Interviewer: The target is a transporter from Thermus, possibly just one domain of it: MRRWIGLLFLLALASAQVVREGWVRFSPGPNAAAYLTLENPGDLPLRLVGARTPVAERVELHETFMREVEGKKVMGMRPVPFLEVPPKGRVELKPGGYHFMLLGLKRPLKAGEEVELDLLFAGGKVLKVVLPVEAR

The starting design is a 64-residue minibinder: MSEEAKKLLVELIELMENYGPGFIKEIEEKIKKLKEKLKKRGIEVESKYEKYKDNYYFYFILNE

Predicted starting complex, target first:
Amino acid sequence: MRRWIGLLFLLALASAQVVREGWVRFSPGPNAAAYLTLENPGDLPLRLVGARTPVAERVELHETFMREVEGKKVMGMRPVPFLEVPPKGRVELKPGGYHFMLLGLKRPLKAGEEVELDLLFAGGKVLKVVLPVEAR
Amino acid sequence: MSEEAKKLLVELIELMENYGPGFIKEIEEKIKKLKEKLKKRGIEVESKYEKYKDNYYFYFILNE
Repeated sequence: MRRWIGLLFLLALASAQVVREGWVRFSPGPNAAAYLTLENPGDLPLRLVGARTPVAERVELHETFMREVEGKKVMGMRPVPFLEVPPKGRVELKPGGYHFMLLGLKRPLKAGEEVELDLLFAGGKVLKVVLPVEAR
Repeated sequence: MSEEAKKLLVELIELMENYGPGFIKEIEEKIKKLKEKLKKRGIEVESKYEKYKDNYYFYFILNE
């Protein structure tokens, strides 16, 4: 029993990543944006590579950007392959920055309901979260 | 840039994020109205499309 307690304590430390301030933006369209803050209390970098959800055909990790190209300001959205969360650090997915796009909603979402989202990490780790749909 | 222009750019960004790639046609009139308001404030906005995998991704070139 004491050896198993030690192993469970080690596994609990490995699963201590925290999602805060997560929500899905209500949308009348066929897609939805999702936002959250991901905290990494561990000593090793985490690499968020994507997500999946039962309510959409696929999820893409996106960046809203504004940058200068050849003397002109350019803004838009683009997919990104991953986000790195530094040891003891955090990354914010918020409007106007990094975010998830839930593409091809299988049904309309309603403000006030909850959406299950599996966060996918390099190395195969999965973090399951539940996010409220908000009309914001 | 003025505070009003910054708010209009945020609204344009939120419109893009709310609908996402592949559905720009559904929001073209809203985008046109935002572009007109920005033009009155000295910012001309040109829309561009870029294909990535199976979707068209929308972005804007801002000319002040």

Where do they meet?

Designer: The binder's second strand pairs with the target's backbone at K73 and M75. Its first helix lies across target M75, G76 and M77, and the helix end and following loop reach target S27 through N31. Every structure and effect on binding here is a prediction, presumably a reasonable guess, but never a measurement.

Interviewer: With that design as the baseline, what do E17N and L62F do?

Designer: The variant ranks about level, so the baseline stays. Binder position 17 trades hydrogen bonds with target Y35, T64 and G96 for a backbone bond to N31, while binder F62 meets target M66 instead of M75. The binder shifts, and gains may offset losses.

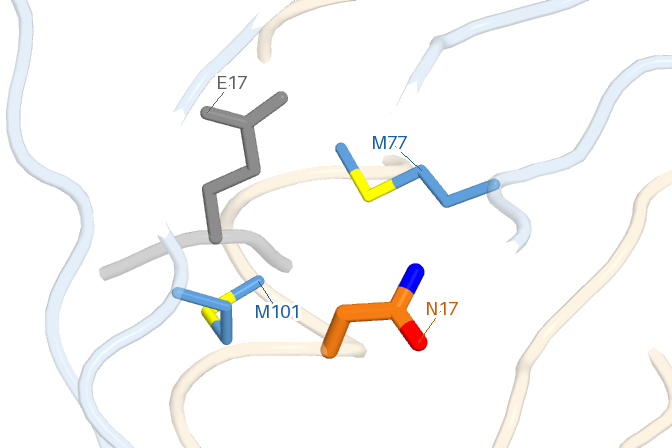
E17N near target M77 and M101, with the old binder overlaid on the new pose, the old side chain gray, the new orange and target residues blue. Each close-up shows one of several predicted models, with close polar atoms joined by dashes; only those that persist from model to model count as bonds in the text.

Interviewer: What about F23W?

Designer: Predicted affinity holds steady. The larger ring in the binder's loop keeps target P30 and loses N31, so extra bulk seems to buy nothing.

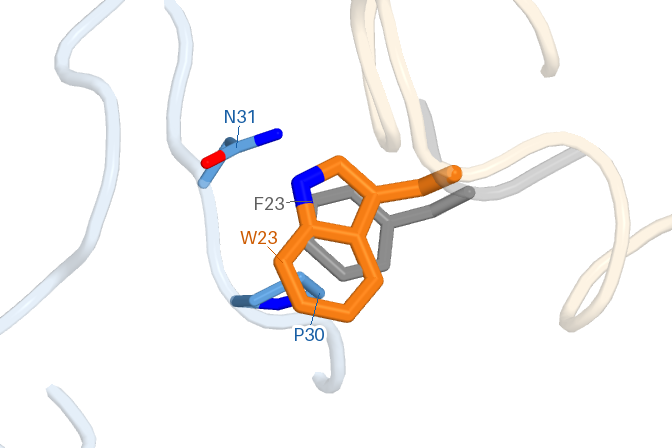
F23W beside target P30 and N31.

Interviewer: And G20Q?

Designer: The modelled interface deteriorates sharply, and the binder cannot be placed reliably. This loop glycine only grazes target N31, M77 and M101. Glutamine may not fit there, or may resist a backbone turn that glycine allows.

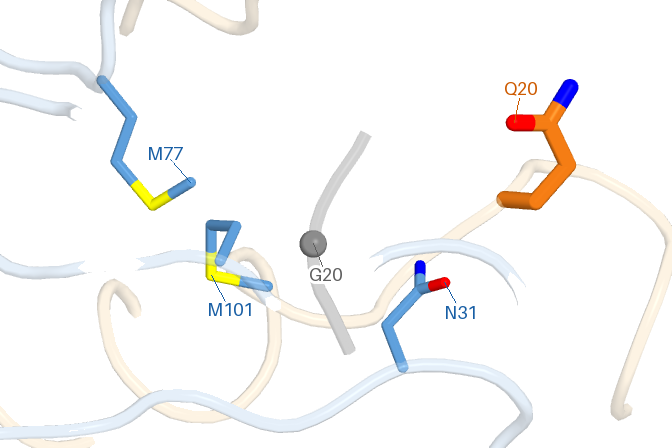
G20Q overlaid on the earlier pose, near target N31, M77 and M101.

Interviewer: How does F60D fare?

Designer: It scores far below the baseline, with no dependable placement. Binder F60 pairs with the backbone of target M75 and rests against that methionine. Aspartate, charged and a poor strand former, probably suits neither role.

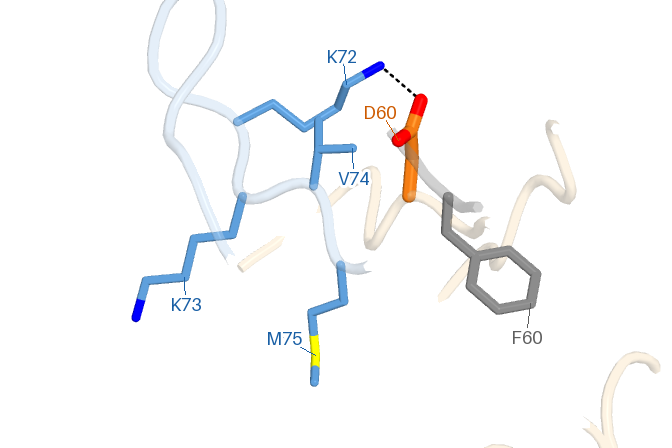
F60D beside target K72 through M75.

Interviewer: What does Y52W do in the first strand?

Designer: The predicted effect is neutral. Tyrosine leans on target P79 and tryptophan only brushes it, suggesting that this contact can loosen at little cost.

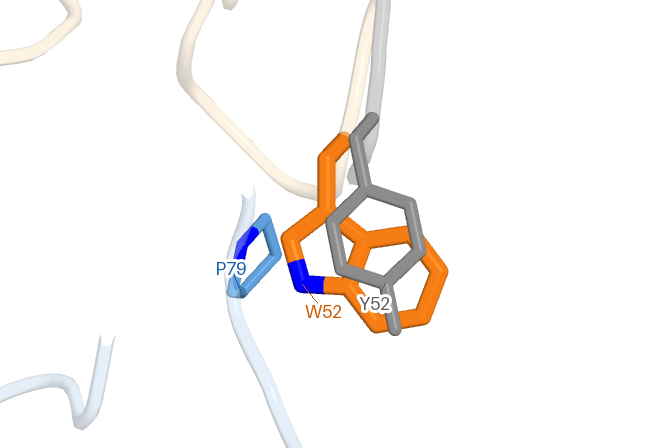
Y52W beside target P79.

Interviewer: And M16S with F23H?

Designer: That variant ranks worse. The binder's helix methionine covers target G76 and M77, and its loop phenylalanine meets target P30 and N31. Neither polar replacement holds a contact, and in the shifted pose binder E17 loses its bonds to target Y35 and T64. Either swap could be responsible.

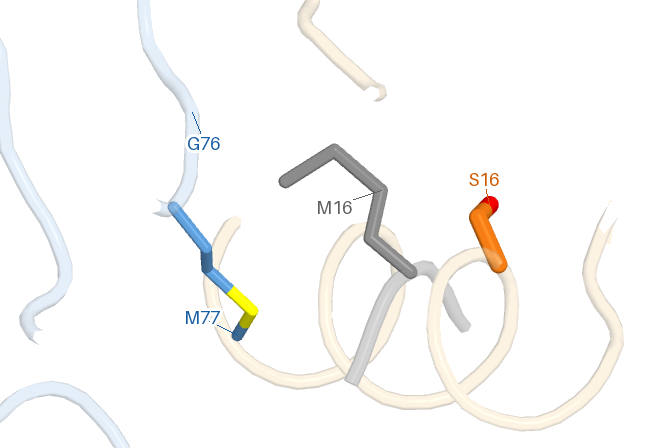
M16S near target G76 and M77.

Interviewer: What about Y52V with I61Q?

Designer: Predicted affinity falls. Binder Q61 still meets target K72, but the short valine misses target P79. Binder Y57 and L62 also lose target H62 and M75, respectively, so the pair may loosen packing along the strand.

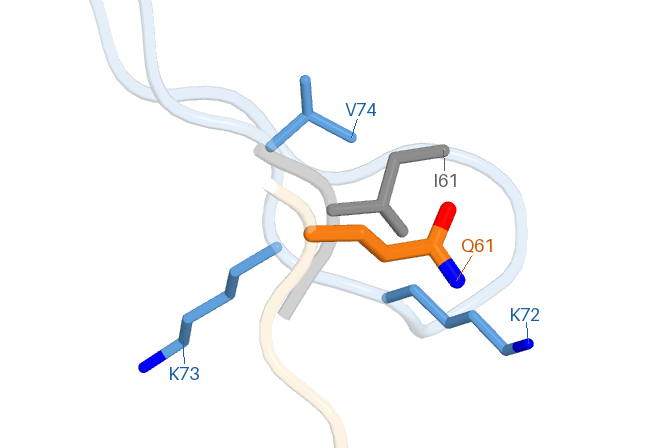
I61Q beside target K72, K73 and V74.

Interviewer: How does F23L compare?

Designer: It scores about the same. Leucine keeps no lasting hold on target P30 or N31, which suggests the ring's contacts are dispensable.

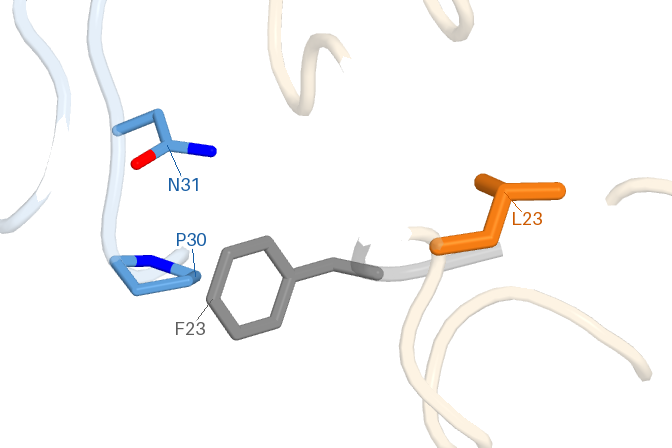
F23L near target P30 and N31.

Interviewer: And E17L with L62F?

Designer: The predicted effect is strongly negative, and the pose becomes uncertain. L62F is tolerated alongside E17N, which points to the new leucine. The original glutamate hydrogen-bonds to target Y35 and T64, so this spot may prefer a polar side chain.

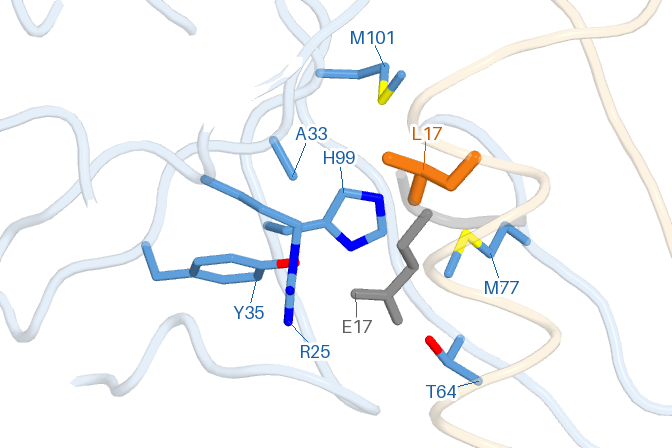
E17L among target Y35, T64, M77 and H99.

Interviewer: What happens with N18D and L62K?

Designer: The variant ranks far worse, with no trustworthy pose. In the baseline, binder N18 makes a backbone hydrogen bond to target S27, and binder L62 lies against target K73 and M75. Lysine might repel K73, but the two new charges cannot be judged separately.

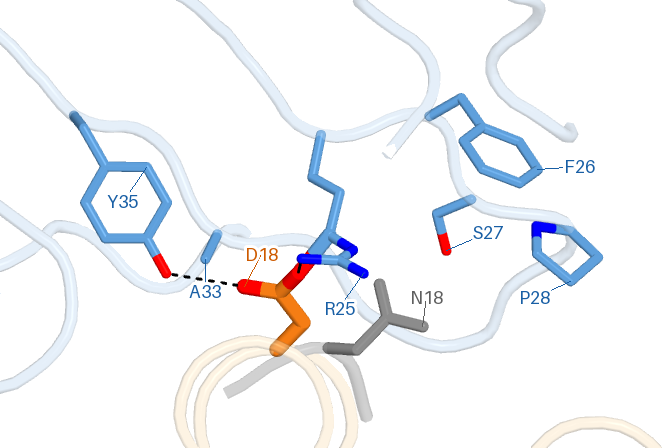
N18D near target R25, S27 and A33.

Interviewer: And N18L?

Designer: Predicted affinity rises greatly, and this becomes the baseline. Near the helix end, leucine nestles against target R25, S27, A32 and A33, while its backbone bonds to that of target N31. It probably fills a patch of nonpolar atoms that asparagine leaves unused. The pose shifts too: binder V10 gains target P95 and G96, while binder L12 and M16 let go of the target's M75 to M77 stretch.

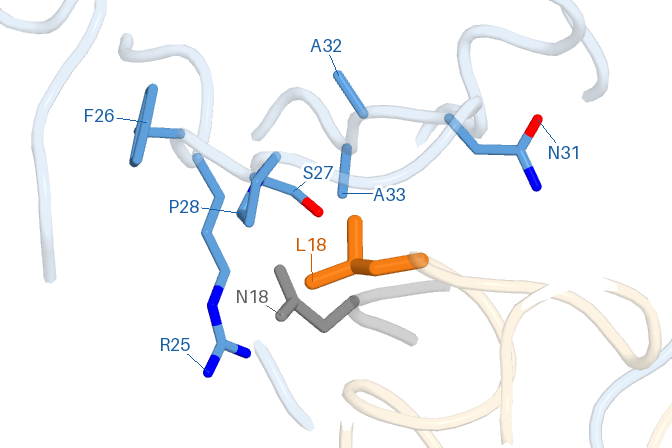
N18L among target R25, S27, N31, A32 and A33.

Interviewer: On that baseline, what does L62I do?

Designer: The ranking hardly moves, so leucine stays. Both hydrophobic residues touch target M66 and K73 and keep the backbone pairing with K73.

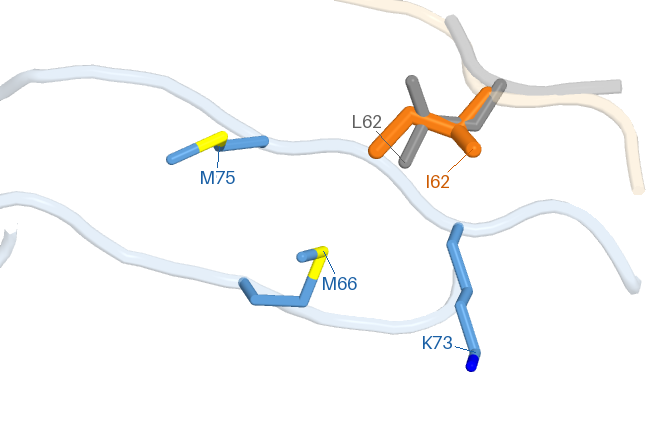
L62I beside target M66, K73 and M75.

Interviewer: And its neighbor, N63D?

Designer: The predicted effect is negligible, and the swap is dropped. Either residue only skims target K72, so the added charge apparently finds no firm partner.

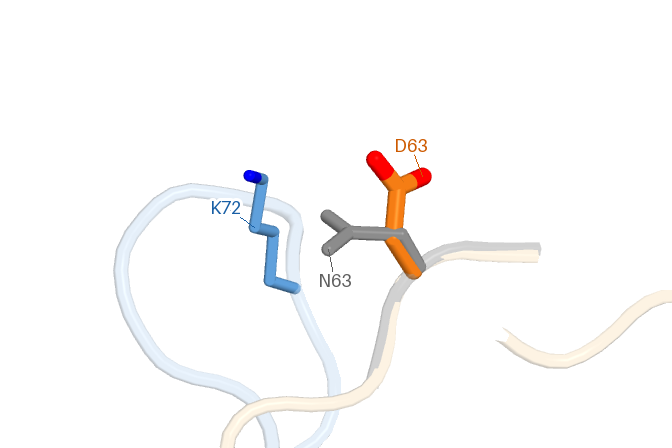
N63D near target K72.

Interviewer: What about V10N with E14P?

Designer: The modelled interface deteriorates severely. Binder position 10 loses target P95 and G96, while position 14 gives up a salt bridge to target R25 and a hydrogen bond to Y35. The binder moves, and proline may also distort its helix, though neither swap is isolated.

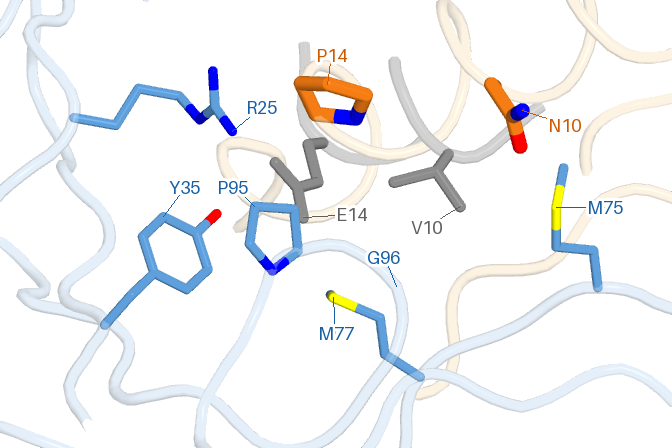
E14P and V10N near target R25, Y35, P95 and G96.

Interviewer: How do L18Q and D54N fare?

Designer: They score below the baseline. Glutamine hydrogen-bonds to the backbone of target F26 but leaves A32 and A33 as the pose shifts, while binder loop position 54 loses its backbone bond to target R58. That fits a nonpolar preference at binder position 18, although D54N may contribute.

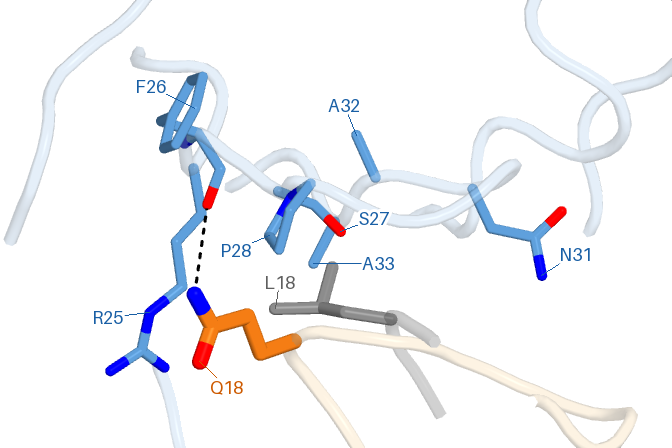
L18Q among target R25, F26, S27, A32 and A33.

Interviewer: And E17S with F60L?

Designer: The modelled interface improves, and both swaps join N18L in the baseline. Serine keeps the backbone bond to target N31 but sheds glutamate's contacts with M77 and M101. Leucine pairs with and touches target M75 just as phenylalanine does. These contacts don't explain the gain or show which swap supplies it.

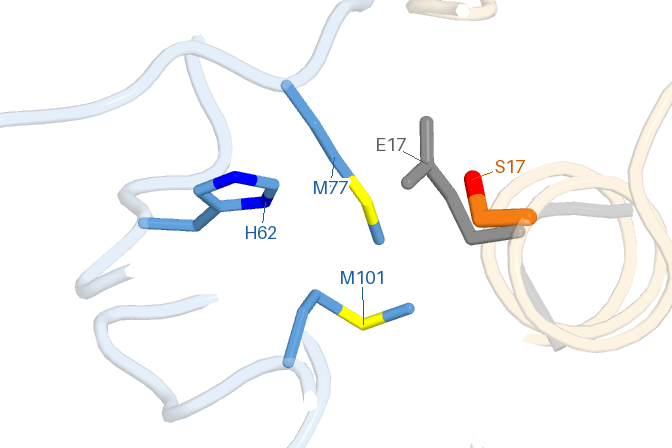
E17S near target H62, M77 and M101.

Interviewer: What do Y59I and E64Q do?

Designer: Predicted affinity falls steeply. Isoleucine still meets target V74, but the binder's terminal residue loses its salt bridge to target K73. Further away, binder Y57 loses target E60 and H62, and binder D54 loses target R58. The missing charge, the missing ring or both may unsettle the strand.

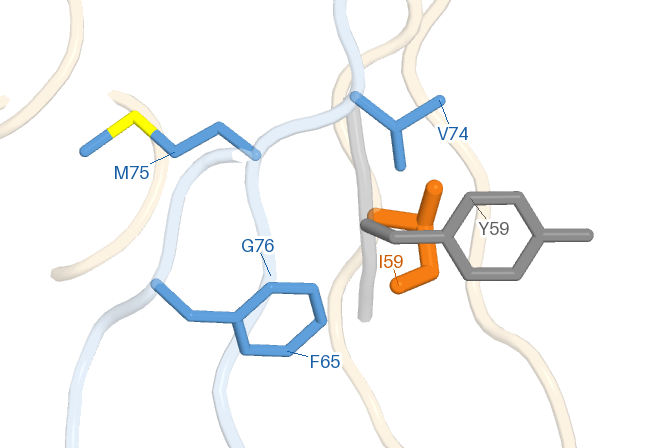
Y59I beside target F65, V74, M75 and G76.

Interviewer: And L9I with L60F?

Designer: The variant ranks far worse. Binder I9 still reaches target M75 from the helix, while the restored phenylalanine keeps only its backbone bond there. Binder L62 trades target M66 for M75, and binder N55 loses its bond to target E60. Side-chain shape around that M75 may matter, but the reversal alone cannot be blamed.

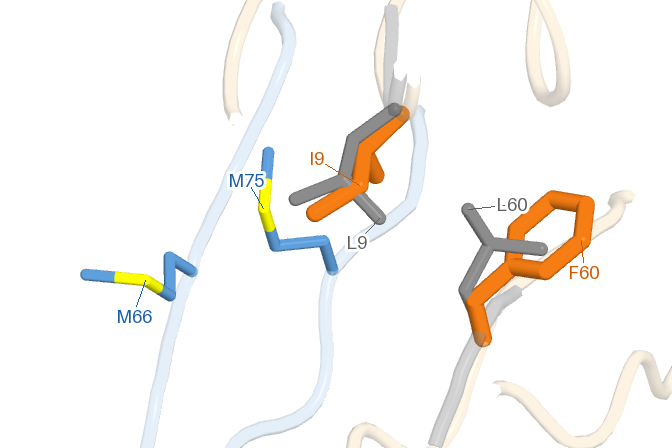
L60F and L9I near target M66 and M75.

Interviewer: Which design comes out best overall?

Designer: The one carrying E17S, N18L and F60L, which scores far above the start and has a confidently predicted interface: MSEEAKKLLVELIELMSLYGPGFIKEIEEKIKKLKEKLKKRGIEVESKYEKYKDNYYFYLILNE

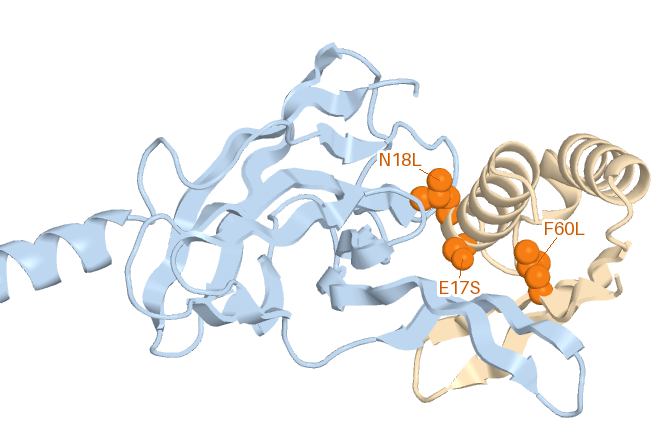
The final complex, with the target pale blue, the binder pale orange and side chains that differ from the start as orange spheres.

Interviewer: So what does this target want from a binder?

Designer: Most clearly, the predictions favor leucine at binder position 18, against target A32 and A33. Along the same helix, the favored design sets nonpolar L9, V10 and I13 against the target's M75 to M77 stretch and P95 loop. Binder E11 and E14 offer negative charge to target R25, and binder position 17 is small and polar.

They also favor a strand paired with target K73 and M75, with hydrophobic side chains at binder positions 60 and 62. Around those, binder Y57 bonds to target E60, binder Y59 covers target V74, and binder E64 forms a salt bridge with target K73. Much of this rests on contacts or paired swaps, so individual contributions are uncertain.

Binder positions 23, 52 and 63 tolerate some change without benefit. The predictions argue against replacing binder G20 with glutamine, putting aspartate at 60 or leucine at 17 and, less directly, putting proline in the helix or lysine at 62.